# Side-chain changes in a minibinder against a bacterial rhodanese domain-containing protein

Target, a bacterial rhodanese domain-containing protein: MKSFIDLLDEANAEIKTITVKELELIINQPGVTIIDVQSKDVISKSGMIPNAIHANRGFLEFYADQRENNPFRIKEIDSSKKIIIYCGAGGQGALATKTLQDMGFSDVSNLQGGSEAWIKAGNKLV

Starting binder: RTVEERQRENFLELLYRIKDYLKKNEKGSKKYRKAYSIIEKAESNDDPDADELEDVIEEMIIILYF

The two are predicted to dock like this:
């Protein structure tokens, strides 16, 4: 039986990770989608990274499925884009990144340290 | 546009696409009737926010796939 720690270790060994400094450089570039996978309750209190969209971790696969006839797809979640996923501290984000990678997204990365690291670097949530 | 306005627009677009999907693919089924009644309740809400729209959409996913 695997623990959630084992799953996080496996994800972090396989996924791409981006630092806050790297995100600062690309945040306004065209072709970048930033996804907050936290719950709406958390986001309503904290705000989000600028330009981010919300896709609840529990439903991410439905929102991200690229099939032409997927009625649930959020259009900004596009396999042709650079996708950055984050949560508060990085755990949910790592698992979500692994999930999109397994679905065939070739350019998906987890934000190291999540929105907490974004704030610690002197940035704001909006 | 604010984060709230963007999220509201995204979820509202999804709601309309799900409605069209139900009409084309599930018309006449028990799932369709249950899902459609929830959509009608949501549409009767004057100016729903992004959180309300998200709840409706995620309930639809549950009805259709769980």
């Amino acid at each position: 039986m695997k623990s959630f720690i084992d799953l996080l270790d496996e994800a972090n060994a396989e996924i791409k990770t981006i630092t806050v400094k790297e995100l600062e450089l690309i945040i306004n570039q065209p072709g970048v989608t930033i996804i907050d996978v936290q719950s709406k309750d958390v986001i309503s209190k904290s705000g989000m990274i600028p330009n981010a969209i919300h896709a609840n971790r529990g439903f991410l696969e439905f929102y991200a499925d690229q099939r032409e006839n997927n009625p649930f797809r959020i259009k900004e979640i596009d396999s042709s884009k650079k996708i950055i996923i984050y949560c508060g501290a990085g755990g949910q984000g790592a698992l979500a990144t692994k999930t999109l990678q397994d679905m065939g997204f070739s350019d998906v990365s987890n934000l190291q340290g999540g929105s907490e690291a974004w704030i610690k670097a002197g940035n704001k949530l909006v | 546009r604010t984060v709230e306005e963007r999220q509201r627009e995204n979820f509202l677009e999804l709601l309309y696409r799900i409605k069209d999907y139900l009409k084309k693919n599930e018309k006449g089924s028990k799932k369709y009737r249950k899902a459609y009644s929830i959509i009608e309740k949501a549409e009767s809400n004057d100016d729903p926010d992004a959180d309300e729209l998200e709840d409706v959409i995620e309930e639809m996913i549950i009805i259709l796939y769980f």

All structures and binding outcomes here were predicted computationally, and none was measured.

## The aromatic patch of the target

Candidate 1 combined R6K and E58K. Binder Arg6 had grazed target Asn51, Ala52 and Ile53, while Glu58 hydrogen-bonded to target Asn56 and Tyr63 and lay against Phe59. The candidate underperformed in silico and could not be placed reliably. Lysine cannot accept hydrogen bonds as glutamate does, a plausible cause.

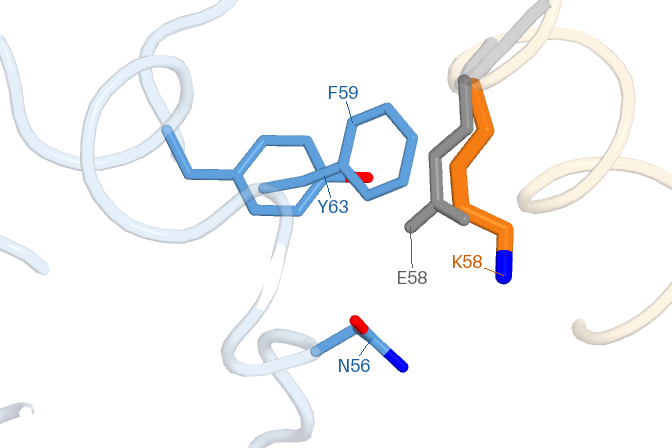
E58K near target Asn56, Phe59 and Tyr63, with the old side chain gray, the new one orange and target residues blue. Throughout, dashed lines are the polar contacts of just the one model drawn; the text counts only contacts that most of the models share.

Candidate 2 changed the same positions with R6A and E58S. Computed binding went down, and the pose was uncertain. Serine may have been too short to reach the partners of Glu58.

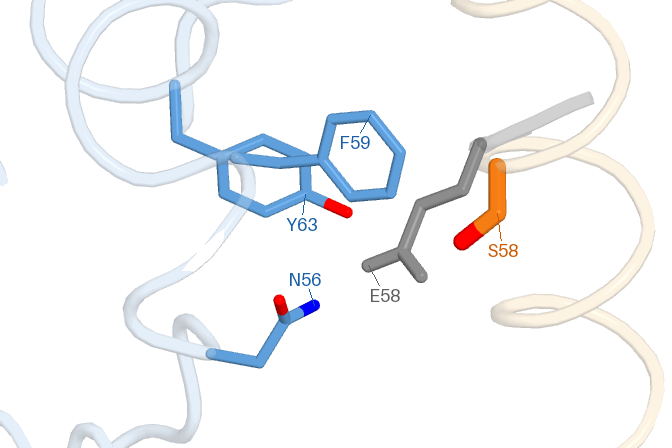
E58S near target Asn56, Phe59 and Tyr63.

Candidate 3 joined E58S with F11V and F66Y. Binder Phe11 had brushed target His54 and Tyr63, and Phe66 had rested on target Phe62. A large predicted loss followed, with no dependable pose. Removing Glu58 was the common thread so far, though the aromatic changes may have added to the cost.

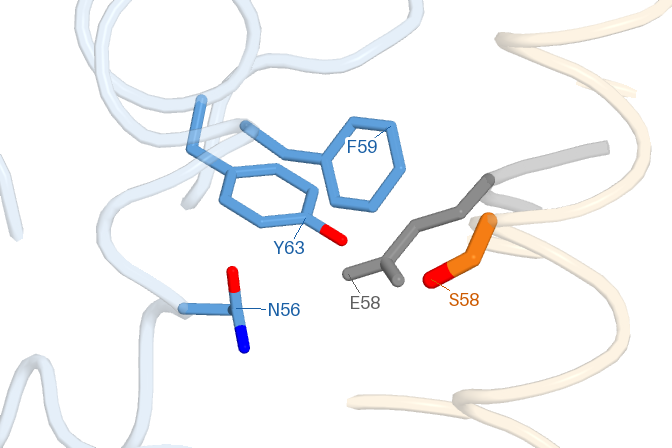
E58S with target Asn56, Phe59 and Tyr63.

In candidate 4, Y65K replaced a binder ring lying against target Phe62 and Phe72. Computed binding was essentially unchanged. Lys65 found no lasting partner, while binder Leu14 gained contact with target Ile74 and binder Arg17 came near the like-charged target Arg73. The ring appeared dispensable.

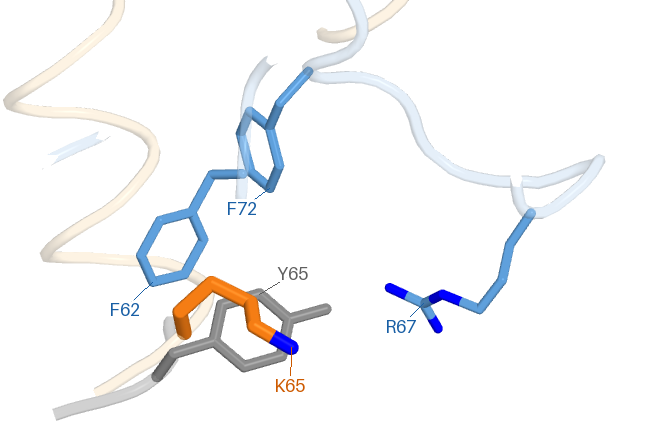
Y65K near target Phe62, Arg67 and Phe72.

Candidate 5 paired I18Y with F66L. Binder Ile18 had nestled against target Pro71 and Phe72, and Phe66 against Phe62. This was a far poorer predicted binder, without a credible pose. Tyrosine may have crowded the space that isoleucine filled, although its effect was not isolated.

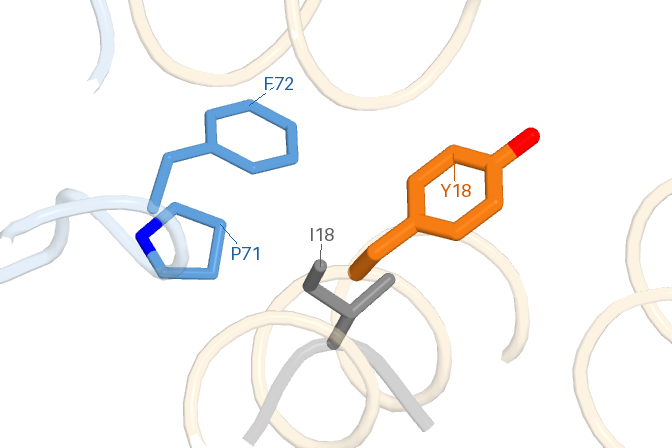
I18Y near target Pro71 and Phe72, with the variant laid onto the parent's pose.

## Binder helix 1 and the target's Pro71–Glu76 loop

Candidate 6 carried R6K, L14M and Y21E. Besides the light contacts of binder Arg6, Leu14 had touched target Tyr63 and Phe72, and Tyr21 had covered Pro71. Predicted affinity held level. Lys6 met target Ile53, and Met14 kept leucine's partners. Glu21 left target Pro71, which binder Arg17 now touched, and binder Glu58 lost its bond to Asn56. Tolerance of R6K here pointed toward E58K as the liability in candidate 1.

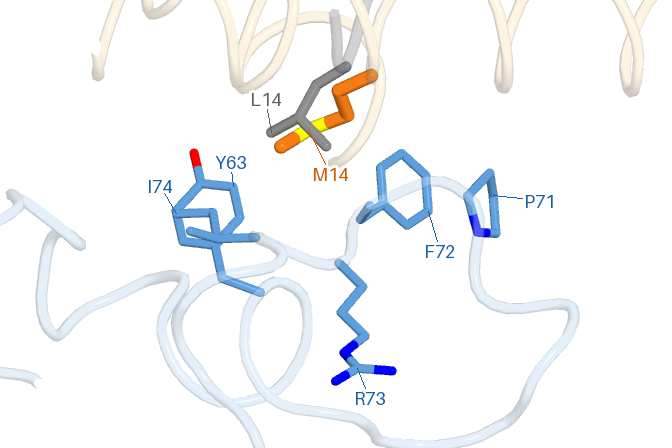
L14M near target Tyr63, Pro71, Phe72, Arg73 and Ile74.

V3L, R17F and I62W made up candidate 7. Binder Val3 had contacted target Met48 and Val126, Arg17 had hydrogen-bonded to the backbone of target Pro71 and Arg73, and Ile62 had leaned on target Phe59. The set was expected to reduce affinity and gave no trustworthy pose. Phenylalanine's side chain cannot make those bonds, and tryptophan may have been too bulky, but the cause remained unresolved.

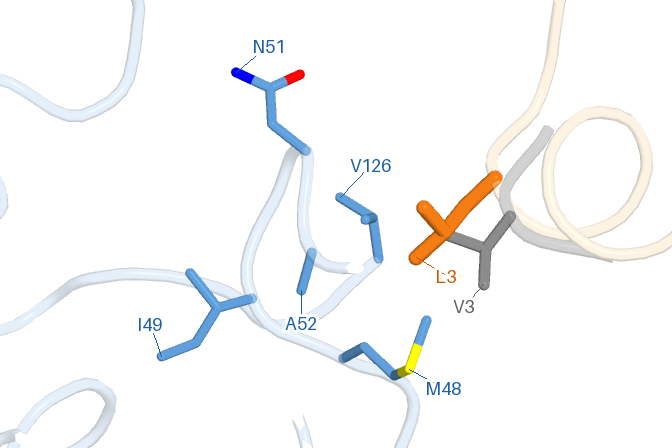
V3L near target Met48, Ile49, Asn51, Ala52 and Val126.

Candidate 8 introduced N10R, where the binder's asparagine had only skimmed target Ile53, Ile74 and Glu76. It outperformed the parent in silico and replaced it. Arg10 lay against these residues and formed a salt bridge with Glu76, although binder Val3 lost target Met48. Arginine probably suited the site because its long stem covered the isoleucines while its charged tip reached the acid.

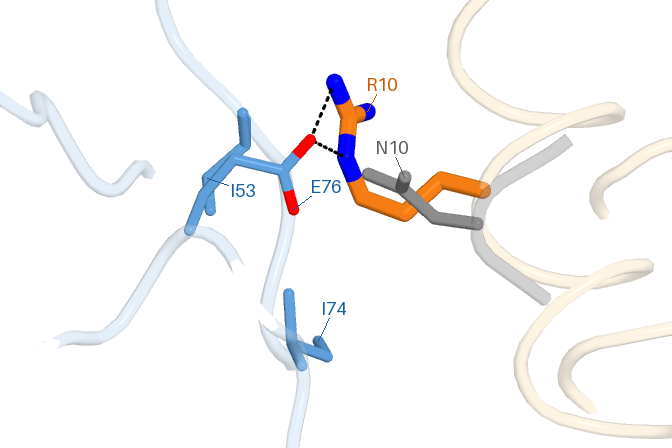
N10R near target Ile53, Ile74 and Glu76.

## Around target His54 and Pro71

Candidate 9 combined E54H and I57S. Binder Glu54 had touched target Lys40 and hydrogen-bonded to target His54, and Ile57 had contacted target Tyr63. Computed binding went down. The new histidine only rested on target His54, and Ser57 bonded to Tyr63, while binder Glu58 lost its bonds to Asn56 and Tyr63. New contacts from binder Gln7, Phe11 and Ile61 apparently did not make up for the disrupted polar network.

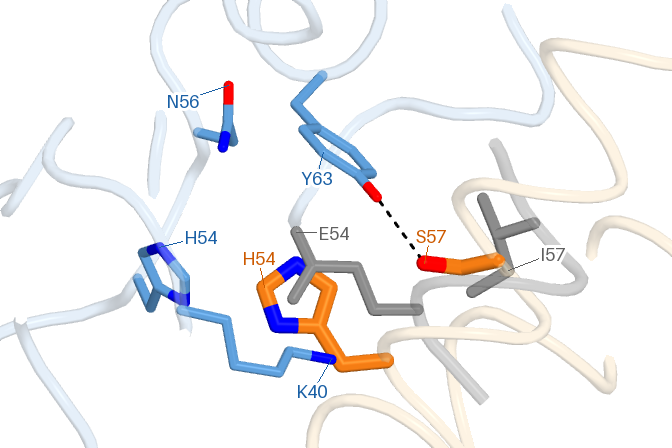
E54H and I57S near target Lys40, His54, Asn56 and Tyr63.

Candidate 10 brought Y21W and I38L. Binder Tyr21 had sat on target Pro71, whereas Ile38, in helix 2, had no persistent target contact. The result was a predicted gain, and both changes were kept. Trp21 stayed on Pro71, and Leu38 remained off the interface. A broader ring may cover proline better, but an indirect contribution from Leu38 could not be excluded.

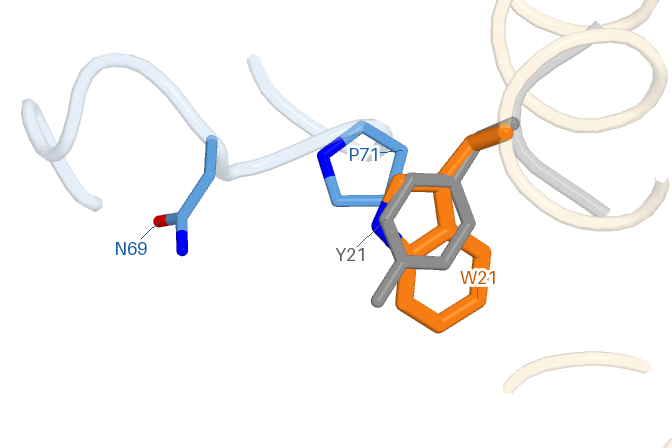
Y21W near target Asn69 and Pro71.

In candidate 11, R10L and W21V replaced the binder arginine bridging to target Glu76 and the tryptophan on Pro71. It was a poorer predicted binder. Leu10 retained target Ile53 and Ile74 but not Glu76, Val21 still touched Pro71, and binder Gln7 lost target Met48. The missing salt bridge and the smaller side chain at position 21 were both plausible causes.

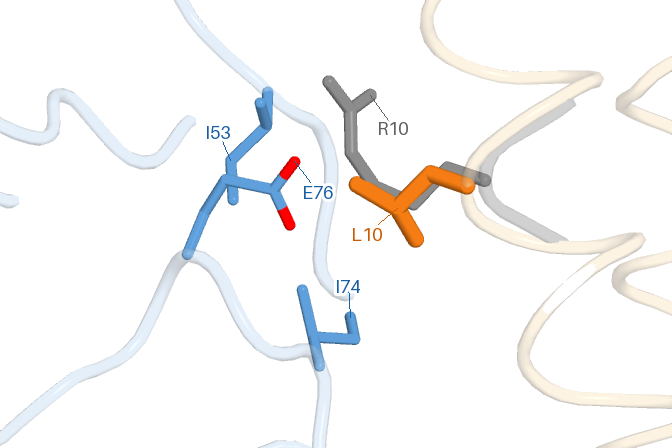
R10L near target Ile53, Ile74 and Glu76.

Candidate 12 paired Q7E with Y65M. Binder Gln7 had lain against target Met48 and His54, and Tyr65 against Phe62 and Phe72. The pair was expected to enhance affinity and was carried forward. Glu7 kept Met48 and hydrogen-bonded to the target's His54 backbone, Met65 kept Phe72, and binder Arg17 no longer rested on Pro71. The new bond may have anchored helix 1, though neither change was tested alone.

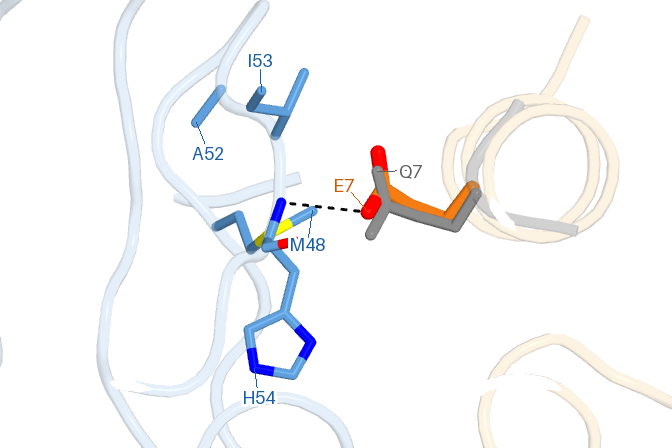
Q7E near target Met48, Ala52, Ile53 and His54.

## The target's Ala52 strand edge and the interface rim

Candidate 13 contained R6W, R10H and I57L. Binder Arg6 had by now bonded to the backbone of target Ala52, Arg10 bridged to Glu76, and Ile57 only grazed Tyr63. Computed binding fell sharply, and no reliable pose emerged. Histidine, shorter and mostly uncharged, probably could not sustain the salt bridge, though the other changes may also have mattered.

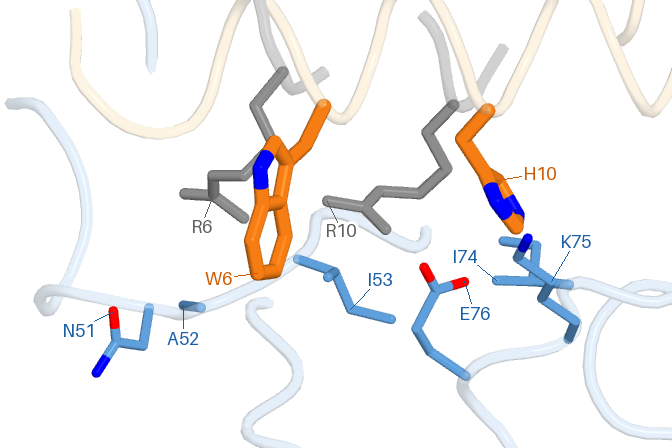
R10H and R6W near target Asn51, Ala52, Ile53, Ile74, Lys75 and Glu76.

Candidate 14 made V3M, at a binder valine touching target Val126. It performed like the parent in silico and was not retained. Met3 additionally reached target Met48 and Pro50, and binder Met65 met Phe62, suggesting that extra packing at the rim counted for little.

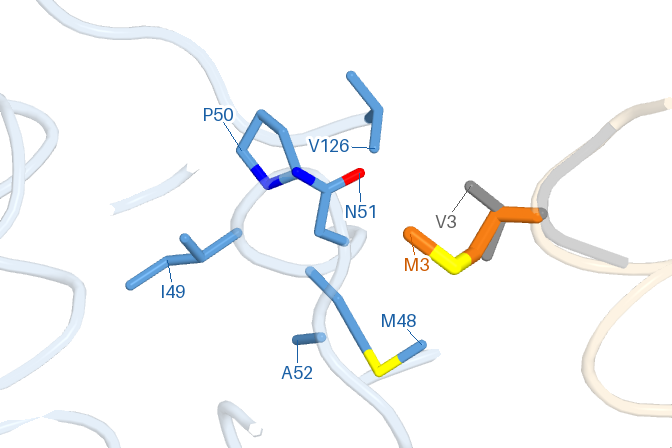
V3M near target Met48, Ile49, Pro50, Asn51, Ala52 and Val126.

In candidate 15, F66M removed the binder's terminal ring from target Phe62. There was no clear predicted gain or loss, so the parent stayed. Met66 made no stable contact, but binder Met65 moved onto Phe62, perhaps compensating.

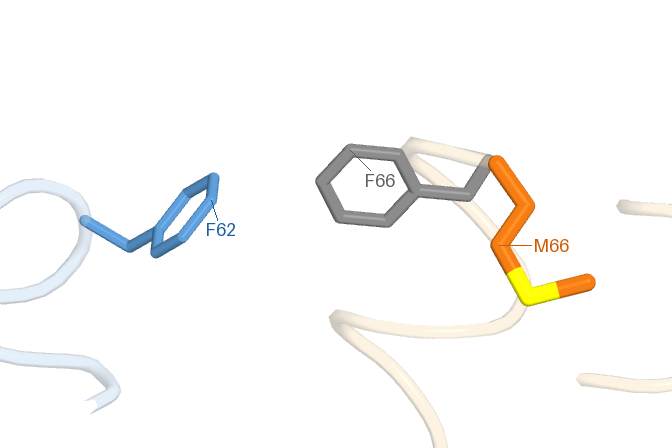
F66M near target Phe62.

Candidate 16 combined E7L and L64F. Binder Glu7 had touched target Met48 and bonded to the His54 backbone, and Leu64 had contacted target Phe72. It underperformed in silico. Phe64 kept Phe72, while Leu7 lay against target Lys40 and His54 without the bond. Binder Val3 traded target Val126 for Ile43, and Arg10 lost its packing against Ile74 and Glu76. Despite new contacts from binder Arg6 and Phe11, this suggested an unfavorable shift of helix 1.

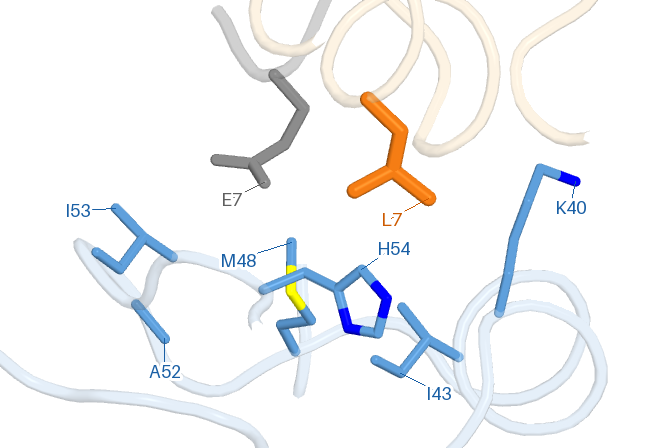
E7L near target Lys40, Ile43, Met48, Ala52, Ile53 and His54.

Candidate 17 carried R6N, R17N and I57V. Binder Arg6 and Arg17 had bonded to the backbone of target Ala52 and Arg73, respectively, and Ile57 had brushed Tyr63. Computed binding went up, and all three were kept. Asn6 had no consistent partner, Asn17 grazed target Pro71, and Val57 still only brushed Tyr63. Binder Phe11 gained target Tyr63, and Met65 gained Phe62. These contacts did not clearly explain the gain, though less positive charge near target Arg73 and Lys75 may have helped.

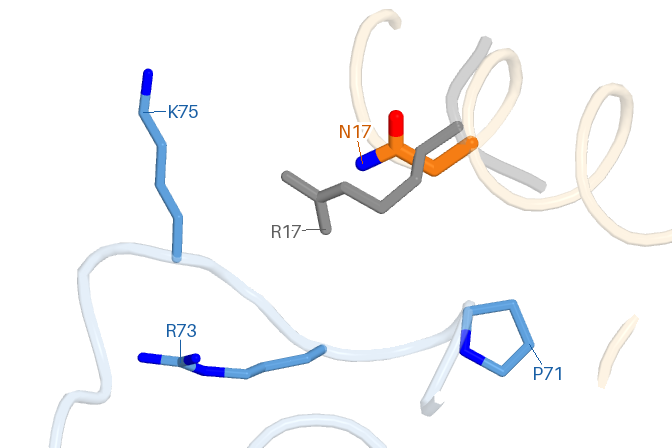
R17N near target Pro71, Arg73 and Lys75.

## The resulting interface

Candidate 17 was the best design, with a confidently modelled interface and far better predicted binding than the start. It carried R6N, Q7E, N10R, R17N, Y21W, I38L, I57V and Y65M.

Final binder: RTVEENERERFLELLYNIKDWLKKNEKGSKKYRKAYSLIEKAESNDDPDADELEDVVEEMIIILMF

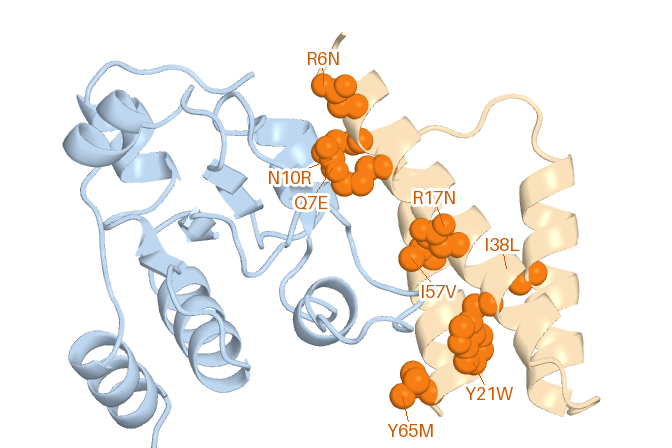
The final complex, with the target pale blue, the binder pale orange and side chains that differ from the start as orange spheres.

The predictions favored a nonpolar center ringed by polar contacts. Binder Phe11, Leu14, Ile18, Ile61, Ile62, Leu64 and Met65 covered target Phe59, Phe62, Tyr63 and Phe72, with Trp21 on Pro71. Arginine at binder position 10, reaching across target Ile53 and Ile74 to Glu76, was the only gain traced to a single change. The favored design also placed acids at binder position 7 for the target's His54 backbone, 13 for Lys75, 54 and 58 for His54, Asn56 and Tyr63, and 51 and 55 beside Lys40.

Binder positions 3, 65 and 66 tolerated substitution, and the arginines at 6 and 17 were not required. The predictions argued against replacing Arg10 or the glutamates at 7, 54 and 58, and against larger aromatic side chains at 18, 62 and 64, although each of these warnings rested on combined changes.